Student: The target is 8-oxo-dGTP diphosphatase from Candidatus Nanohaloarchaea: MEYKGEVALGIIRNQGKYLIMIRSNSNSSSGKWAFLGGKIKDQETPNEAVKREIKEETNLDAEILGSGESYQDKGELGSWKMHPFLLKAKSRNVRMNQEHDRHRWIHLDELSELDTLGDTKAPQKMDLI

The starting antibody Fv, numbered sequentially along its heavy (HC) and light (LC) chains, is: VH: QVQLVQSGAEVKKPGASVKVSCKGSGYDFEDFFIHWVRQAPGQRLEWIGEILPDDGRTKYNQKFKGRVTLTVDISASTAYMELSSLRSEDTAVYYCARLITQLFEVPGTDIWGQGTLVTVSS VL: DVVMTQSPLSLPVTPGEPASISCRSSQSSLDDNGTIFVNWYLQKPGQSPQLLIYGTSNRASGVPDRFSGSGSGTDFTLKISRVEAEDVGVYYCMQRFRGLVTFGQGTKVEIK

In silico complex, binder last:
Amino acid sequence: MEYKGEVALGIIRNQGKYLIMIRSNSNSSSGKWAFLGGKIKDQETPNEAVKREIKEETNLDAEILGSGESYQDKGELGSWKMHPFLLKAKSRNVRMNQEHDRHRWIHLDELSELDTLGDTKAPQKMDLI
Amino acid sequence: QVQLVQSGAEVKKPGASVKVSCKGSGYDFEDFFIHWVRQAPGQRLEWIGEILPDDGRTKYNQKFKGRVTLTVDISASTAYMELSSLRSEDTAVYYCARLITQLFEVPGTDIWGQGTLVTVSS
Amino acid sequence: DVVMTQSPLSLPVTPGEPASISCRSSQSSLDDNGTIFVNWYLQKPGQSPQLLIYGTSNRASGVPDRFSGSGSGTDFTLKISRVEAEDVGVYYCMQRFRGLVTFGQGTKVEIK
């Protein structure tokens, strides 16, 4: 299977709530809620990528609790290989960079009520739902 | 050391309830599911359910629907399994465990409690 | 409901010889659930179960390399390359699917 690239996706938990964010850019994914993630760089492991993305985009300190089965995410511009992670954040004090407009800490049952990029697959791969 | 330590053996009559405790130590108790598994004499392992201490979320084996309740006391790092309307076929050793179920690239092992014998005698 | 079916249910062995235990999951690939992963456990007489293999093929910490796991699709195998006397007990396969955990029936391994 050919992928356009690989993404590390972080399901970040703190005291029963999970972080979701809205990207700030005007593109096809703009205005939709998603778990935090980013492209895995050359010479970078998925573990390193998810930690880097969390620090860069939220300034949270987070510990990886586990990883799930990778899966395909089909988009308009090609398929991505997704590497889901579960992480524990030490606080909810998010400091967003310019890539995101808003964040929320939600209970997972709220996902069905939100306009998301189809992010129910990652929680399923981590056996959270 | 990471451990799960369970409460002692119990003898109950049919129709009663039992509550088994499971105290975790040596790790951040709230971060991982606690599973409950039982084993009747000479029988297979049978999963009862799971609870995530961090938010109290549970799932149960449907066989026990309506009779089992899983709870946690995070401040005491203790999980509880309560089984009601006991029958003689509920006689078993009851285990709590922290299971590795889908972890890749992170080596580790399970942690199991020592087991709690519950005897239901008529 | 997922059913895990083990074979054989009883396995008499001679120390030094290989042994093999099979496990089949009733979970269908038609459910679009991705890859099935299986854990293997040994329960020695009078003890709690201990994890041998997780994620189908990864040995748990402290498990000797004579134990190996393999499989794909719905069929999985635990192999012991050279059985030792301490390997007696009941072996279980296990799967987690959508938060539900299912064990196989167990395979009792005994010295002949």
């Amino acid at each position: 299977m050919e992928y356009k690239g690989e993404v590390a996706l972080g399901i970040i938990r703190n005291q029963g709530k999970y972080l979701i964010m809205i990207r700030s850019n005007s593109n096809s994914s703009s205005g939709k809620w998603a778990f935090l993630g980013g492209k895995i760089k050359d010479q970078e492991t998925p573990n390193e990528a998810v930690k880097r993305e969390i620090k860069e985009e939220t300034n949270l300190d987070a510990e990886i609790l586990g990883s799930g089965e990778s899966y395909q995410d089909k988009g308009e511009l090609g398929s991505w290989k997704m590497h889901p992670f579960l992480l524990k954040a030490k606080s909810r004090n998010v400091r967003m960079n310019q890539e995101h407009d808003r964040h929320r800490w939600i209970h997972l049952d709220e996902l069905s009520e939100l306009d998301t990029l189809g992010d129910t697959k990652a929680p399923q791969k981590m056996d959270l739902i | 050391q990471v451990q799960l330590v369970q409460s002692g053996a119990e003898v109950k009559k049919p129709g009663a309830s039992v509550k088994v405790s499971c105290k975790g130590s040596g790790y951040d108790f709230e971060d991982f599911f606690i599973h409950w598994v039982r084993q009747a004499p000479g029988q297979r392992l049978e999963w009862i359910g799971e609870i995530l201490p961090d938010d109290g979320r549970t799932k149960y084996n449907q066989k026990f629907k309506g009779r089992v309740t899983l709870t946690v006391d995070i401040s005491a790092s203790t999980a509880y399994m309560e089984l009601s309307s006991l029958r003689s076929e509920d006689t078993a050793v009851y285990y709590c465990a922290r299971l590795i179920t889908q972890l890749f690239e992170v080596p580790g092992t399970d942690i199991w409690g020592q087991g709690t014998l519950v005897t239901v005698s008529s | 409901d997922v059913v895990m079916t083990q074979s054989p249910l009883s396995l008499p062995v001679t120390p030094g010889e290989p042994a093999s235990i099979s496990c089949r999951s009733s979970q269908s690939s038609l459910d679009d659930n991705g890859t099935i992963f299986v854990n293997w456990y040994l329960q020695k007489p009078g003890q709690s179960p201990q994890l041998l293999i997780y994620g189908t093929s990864n040995r748990a910490s402290g498990v000797p390399d004579r134990f190996s796991g393999s499989g794909s699709g719905t069929d999985f195998t635990l192999k012991i390359s050279r059985v030792e006397a301490e390997d007696v007990g009941v072996y279980y396969c296990m799967q987690r699917f959508r938060g539900l955990v299912t064990f196989g029936q167990g395979t009792k391994v005994e010295i002949k």

Tutor: All structures and binding outcomes here are computational predictions, and none has been measured.

Student: HC Leu52, in CDR-H2, rests against target Arg13. Could L52H boost binding?

Tutor: No, it likely reduces binding greatly. The design has no reliable pose, so its contacts are unknown. Perhaps a rigid, polar ring fits alongside the arginine less well than leucine does.

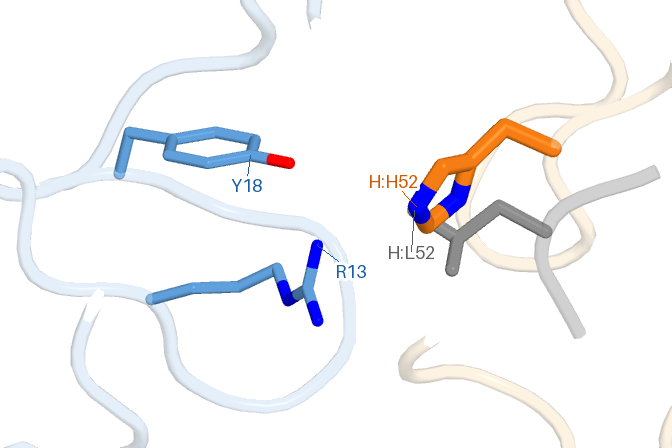
HC L52H is shown with the old side chain gray, the new one orange, and target Arg13 and Tyr18 blue. Dashes in these pictures mark polar contacts in a single prediction; the text follows the consensus of the predictions, so the two can differ.

Student: HC Asp31, in CDR-H1, touches target Leu65, salt-bridges Lys88 and hydrogen-bonds Arg13 through its own backbone. HC Asp54, in CDR-H2, salt-bridges target Arg13, touches Gln15 and hydrogen-bonds Gly16's backbone. With D31S+D54V, would binding suffer?

Tutor: No, predicted binding improves, making this the reference. Both salt bridges go, but HC Ser31 keeps its other contacts, and HC Val54 lies against target Arg13, Gln15 and Gly16. HC Lys59 and Gln102 gain hydrogen bonds to the target backbone at Ile129 and Met126, respectively. Packing may outweigh charge here, though neither replacement can be credited alone.

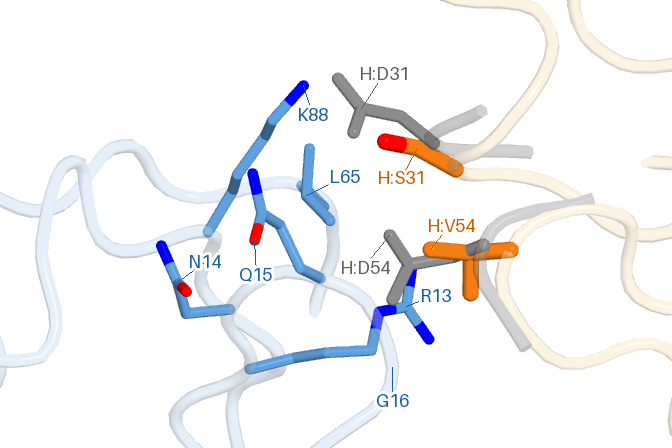
HC D31S+D54V is shown with target Arg13, Gln15, Gly16, Leu65 and Lys88.

Student: With HC Val54 against target Arg13, Gln15 and Gly16, would V54L bind less well than the reference?

Tutor: Yes, far less well in the prediction, with no dependable pose. Leucine is also hydrophobic, so its longer reach and different branching are the likely trouble.

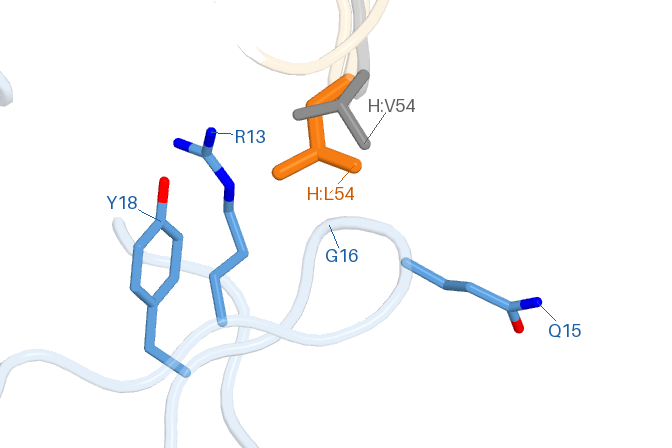
HC V54L is laid onto the reference pose beside target Arg13, Gln15, Gly16 and Tyr18.

Student: HC V54D+L103E replaces that same valine along with Leu103, a CDR-H3 residue that grazes target Ser67. Does it make the binder stick better?

Tutor: No, modelled binding is much worse, and no clear arrangement emerges. The starting design docks with HC Asp54, which casts some suspicion on the new charge at HC 103, but this design cannot separate the two.

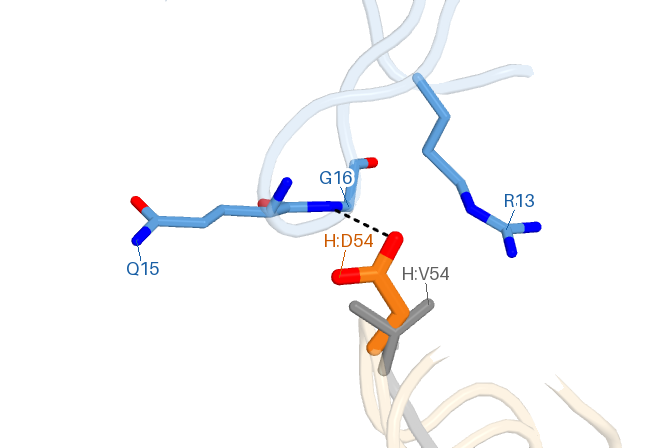
HC V54D is shown with target Arg13, Gln15 and Gly16.

Student: LC Arg96, in CDR-L3, lies against target Asp127 in a salt bridge. Does R96A leave the target bound more firmly?

Tutor: No, far less firmly, by prediction, and the pose becomes uncertain. Alanine removes both charge and bulk, and either might matter, for meeting the target or for supporting nearby loops.

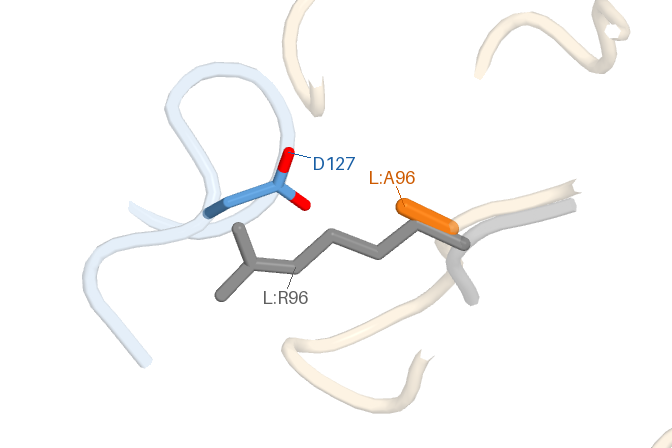
LC R96A is overlaid on the reference pose near target Asp127.

Student: HC Thr101, in CDR-H3, just brushes target Asp127. Pick the word for T101D's binding: stronger or weaker?

Tutor: Weaker, by a large computed margin. There is no trustworthy pose to inspect, but a carboxylate beside target Asp127 would plausibly be repelled.

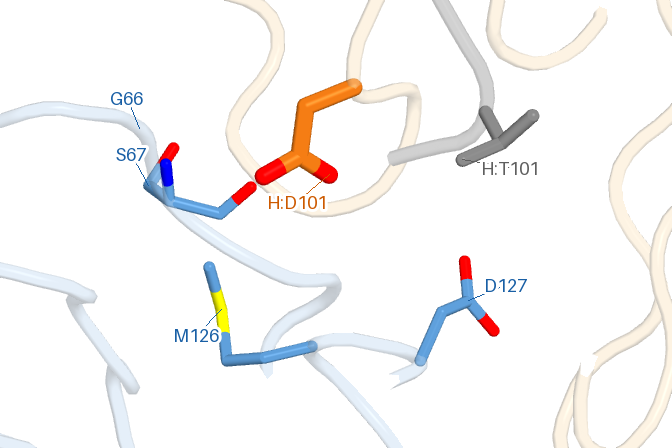
HC T101D is placed on the reference pose with target Gly66, Ser67, Met126 and Asp127.

Student: LC Phe37, in CDR-L1, lightly touches target Glu69. Could F37Y boost binding?

Tutor: No, binding likely stays level, so the reference keeps phenylalanine. The tyrosine presses against target Glu69 and hydrogen-bonds to it, but HC Lys59 and Gln102 lose their bonds to the target backbone. The gain and losses may cancel.

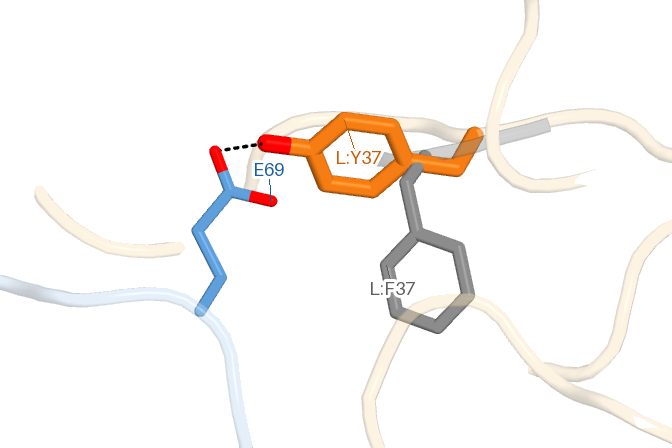
LC F37Y is shown beside target Glu69.

Student: HC Glu105, in CDR-H3, has no consistent contact with the target. If E105V were made, would binding suffer?

Tutor: No, it is expected to improve, and this becomes the reference. The valine only skims target Leu65, while HC Leu103 settles against target Gly66 and HC Gln102 loses its bond to target Met126. Removing a charge may help the loop sit against this uncharged strand.

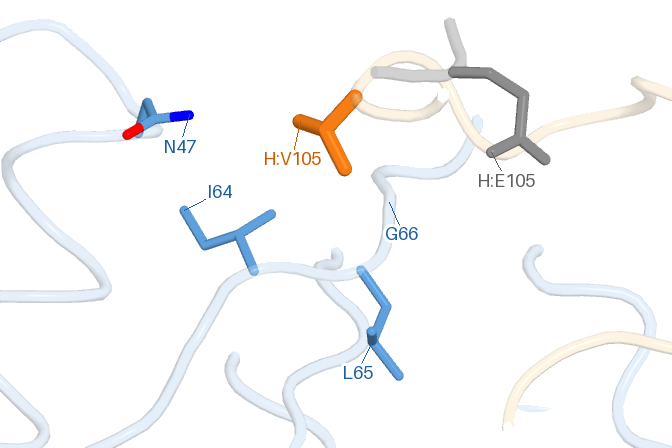
HC E105V is shown near target Asn47, Ile64, Leu65 and Gly66, with the old binder laid onto the new pose.

Student: HC Asp28, in CDR-H1, leans on target Lys88 and forms a salt bridge with it. Would D28N bind less well than the reference?

Tutor: Yes, predicted binding falls sharply, leaving no convincing pose. Asparagine is nearly the same size but neutral, which suggests that the charge matters.

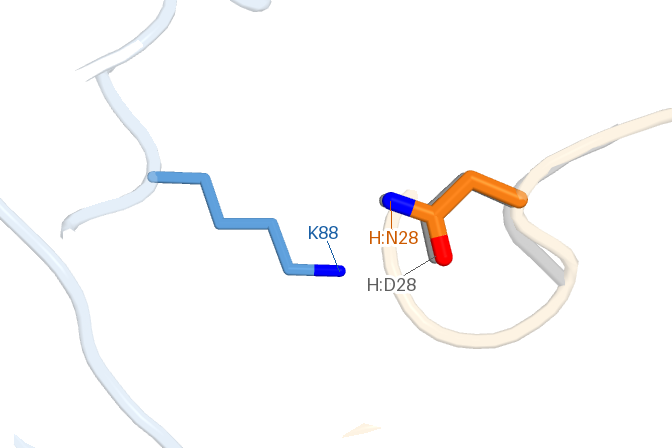
HC D28N is laid onto the reference pose beside target Lys88.

Student: Does HC D28S, at that same salt bridge, make the binder stick better?

Tutor: No, modelled binding is worse than the reference's. Serine scarcely reaches target Lys88, again pointing to the lost charge pair. The contacts don't explain why it costs less than asparagine.

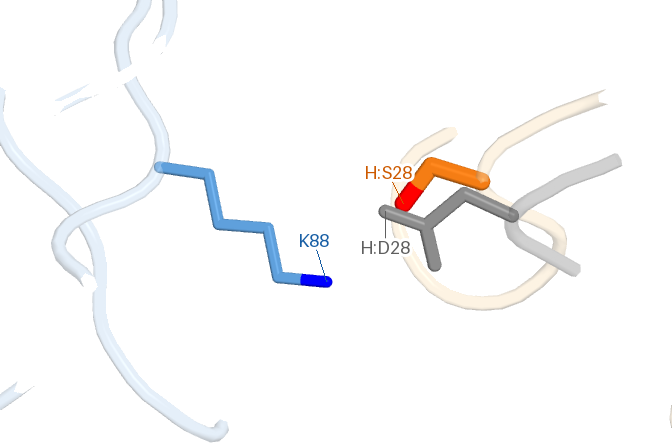
HC D28S is shown with target Lys88.

Student: HC Asp55, in CDR-H2, makes only glancing contact with target Gly16. I'm curious whether D55P holds the target more firmly.

Tutor: No, much less firmly, according to the prediction, which gives no settled pose. Proline restricts the backbone and removes its amide hydrogen, so it may distort the turn carrying HC Val54.

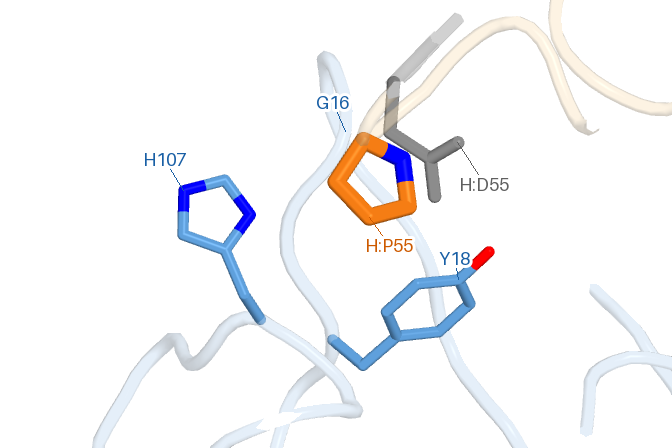
HC D55P is shown with target Gly16, Tyr18 and His107.

Student: HC Ser31 touches target Leu65, and its backbone hydrogen-bonds to target Arg13. Is binding with S31Y stronger or weaker?

Tutor: Far weaker, as computed, with no reliable placement. Both aspartate and serine fit here, so the large ring probably crowds the site.

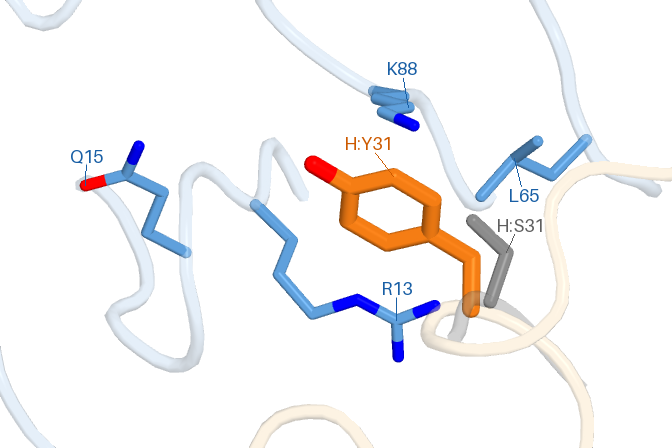
HC S31Y is overlaid on the reference pose with target Arg13, Gln15, Leu65 and Lys88.

Student: In CDR-H3, HC Leu103 sits against target Gly66 and Leu86, while HC Phe104 grazes target Gly66 and Ser67. Could L103F+F104L boost binding?

Tutor: No, it likely stays level, and the reference stands. HC Phe103 instead meets target Gly68, Lys125, Met126 and Asp127, while HC Leu104 keeps the same light contacts. One hydrophobic arrangement seems to substitute for the other.

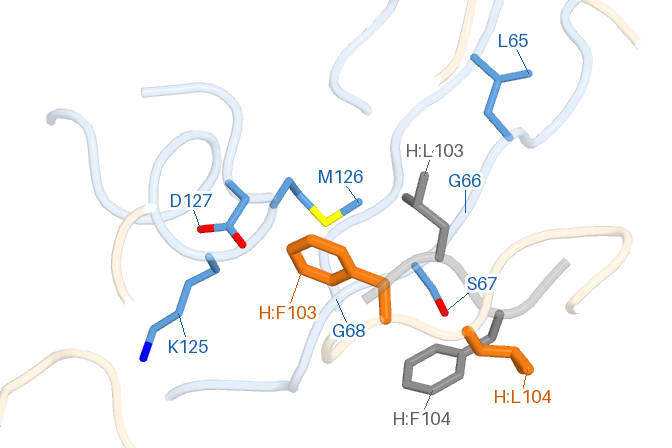
HC L103F+F104L is shown with target Leu65 through Gly68 and Lys125 through Asp127.

Student: LC Gly99, in CDR-L3, makes no lasting contact with the target. With G99E, would binding suffer?

Tutor: No, predicted binding improves, and this is now the reference. The glutamate makes no stable target contact either, and LC Arg96 loses its salt bridge to target Asp127, so the contacts don't explain the gain. That arginine's value may therefore lie partly outside the bridge.

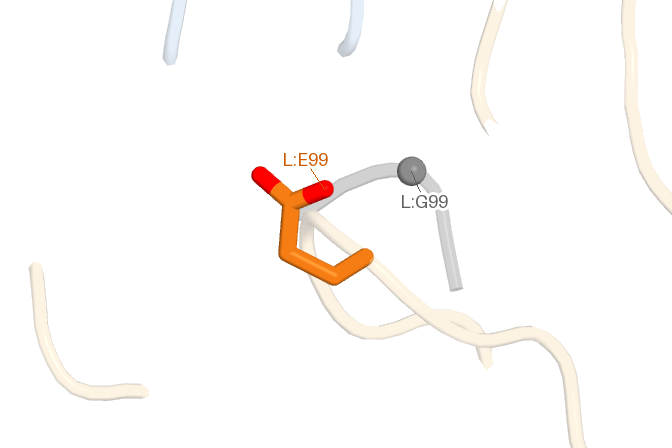
LC G99E is shown with the old binder laid onto the new pose and no target residue close enough to draw.

Student: LC Asp32, in CDR-L1, also lacks a regular partner on the target. Would D32H bind less well than the reference?

Tutor: No, it is expected to bind about as well, and aspartate stays. Histidine finds no steady partner either, which may be why it matters little.

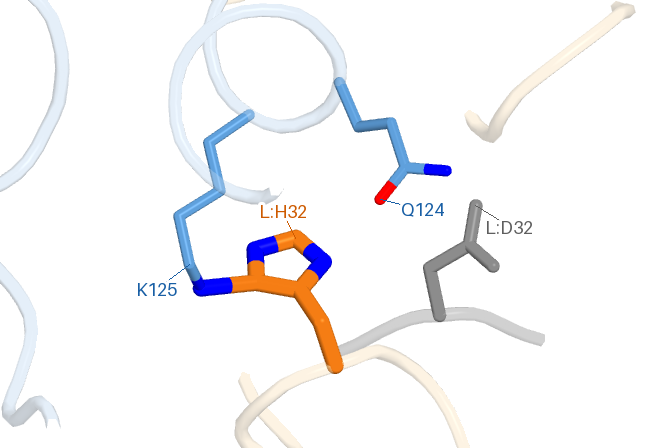
LC D32H is shown with target Gln124 and Lys125.

Student: Which design ranks best overall?

Tutor: The one carrying HC D31S+D54V+E105V and LC G99E, with a confidently modelled interface and far better predicted binding than the start: VH: QVQLVQSGAEVKKPGASVKVSCKGSGYDFESFFIHWVRQAPGQRLEWIGEILPVDGRTKYNQKFKGRVTLTVDISASTAYMELSSLRSEDTAVYYCARLITQLFVVPGTDIWGQGTLVTVSS VL: DVVMTQSPLSLPVTPGEPASISCRSSQSSLDDNGTIFVNWYLQKPGQSPQLLIYGTSNRASGVPDRFSGSGSGTDFTLKISRVEAEDVGVYYCMQRFRELVTFGQGTKVEIK

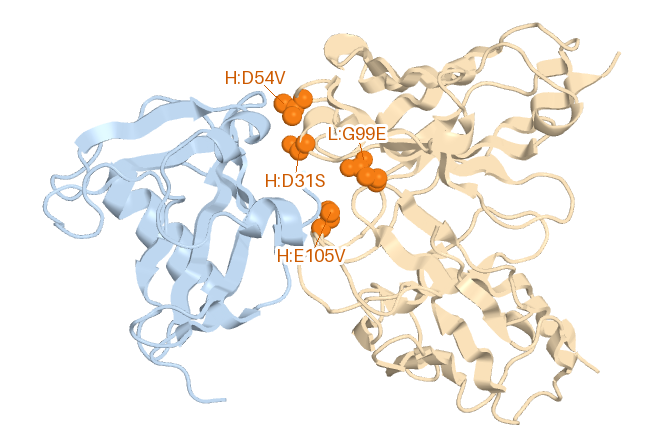
The whole final complex has the target pale blue, the binder pale orange and the side chains that differ from the start as orange spheres.

Student: What does this target want from a binder?

Tutor: The predictions favor negative charge facing target Lys88, supplied by HC Asp28 and Glu30. They favor a small residue at HC 31, which joins HC Phe32 against target Leu65, and leucine at HC 52 with compact valine at HC 54 near target Arg13. HC Arg57 and Lys59 add hydrogen bonds to the backbone at the target's C-terminus.

In CDR-H3, they favor neutral polar HC Thr101 and Gln102 at target Asp127, hydrophobic side chains at HC 103 and 104 along target Gly66 to Glu69, and valine over glutamate at HC 105. Phenylalanine or tyrosine suits LC 37 against target Glu69. LC Arg96 and Glu99 are preferred too, though the final contacts don't show why.

They argue against neutralizing HC Asp28, putting tyrosine at HC 31, histidine at HC 52, leucine at HC 54 or proline at HC 55, trimming LC Arg96 to alanine, and placing an acid at HC 101 or, less certainly, HC 103.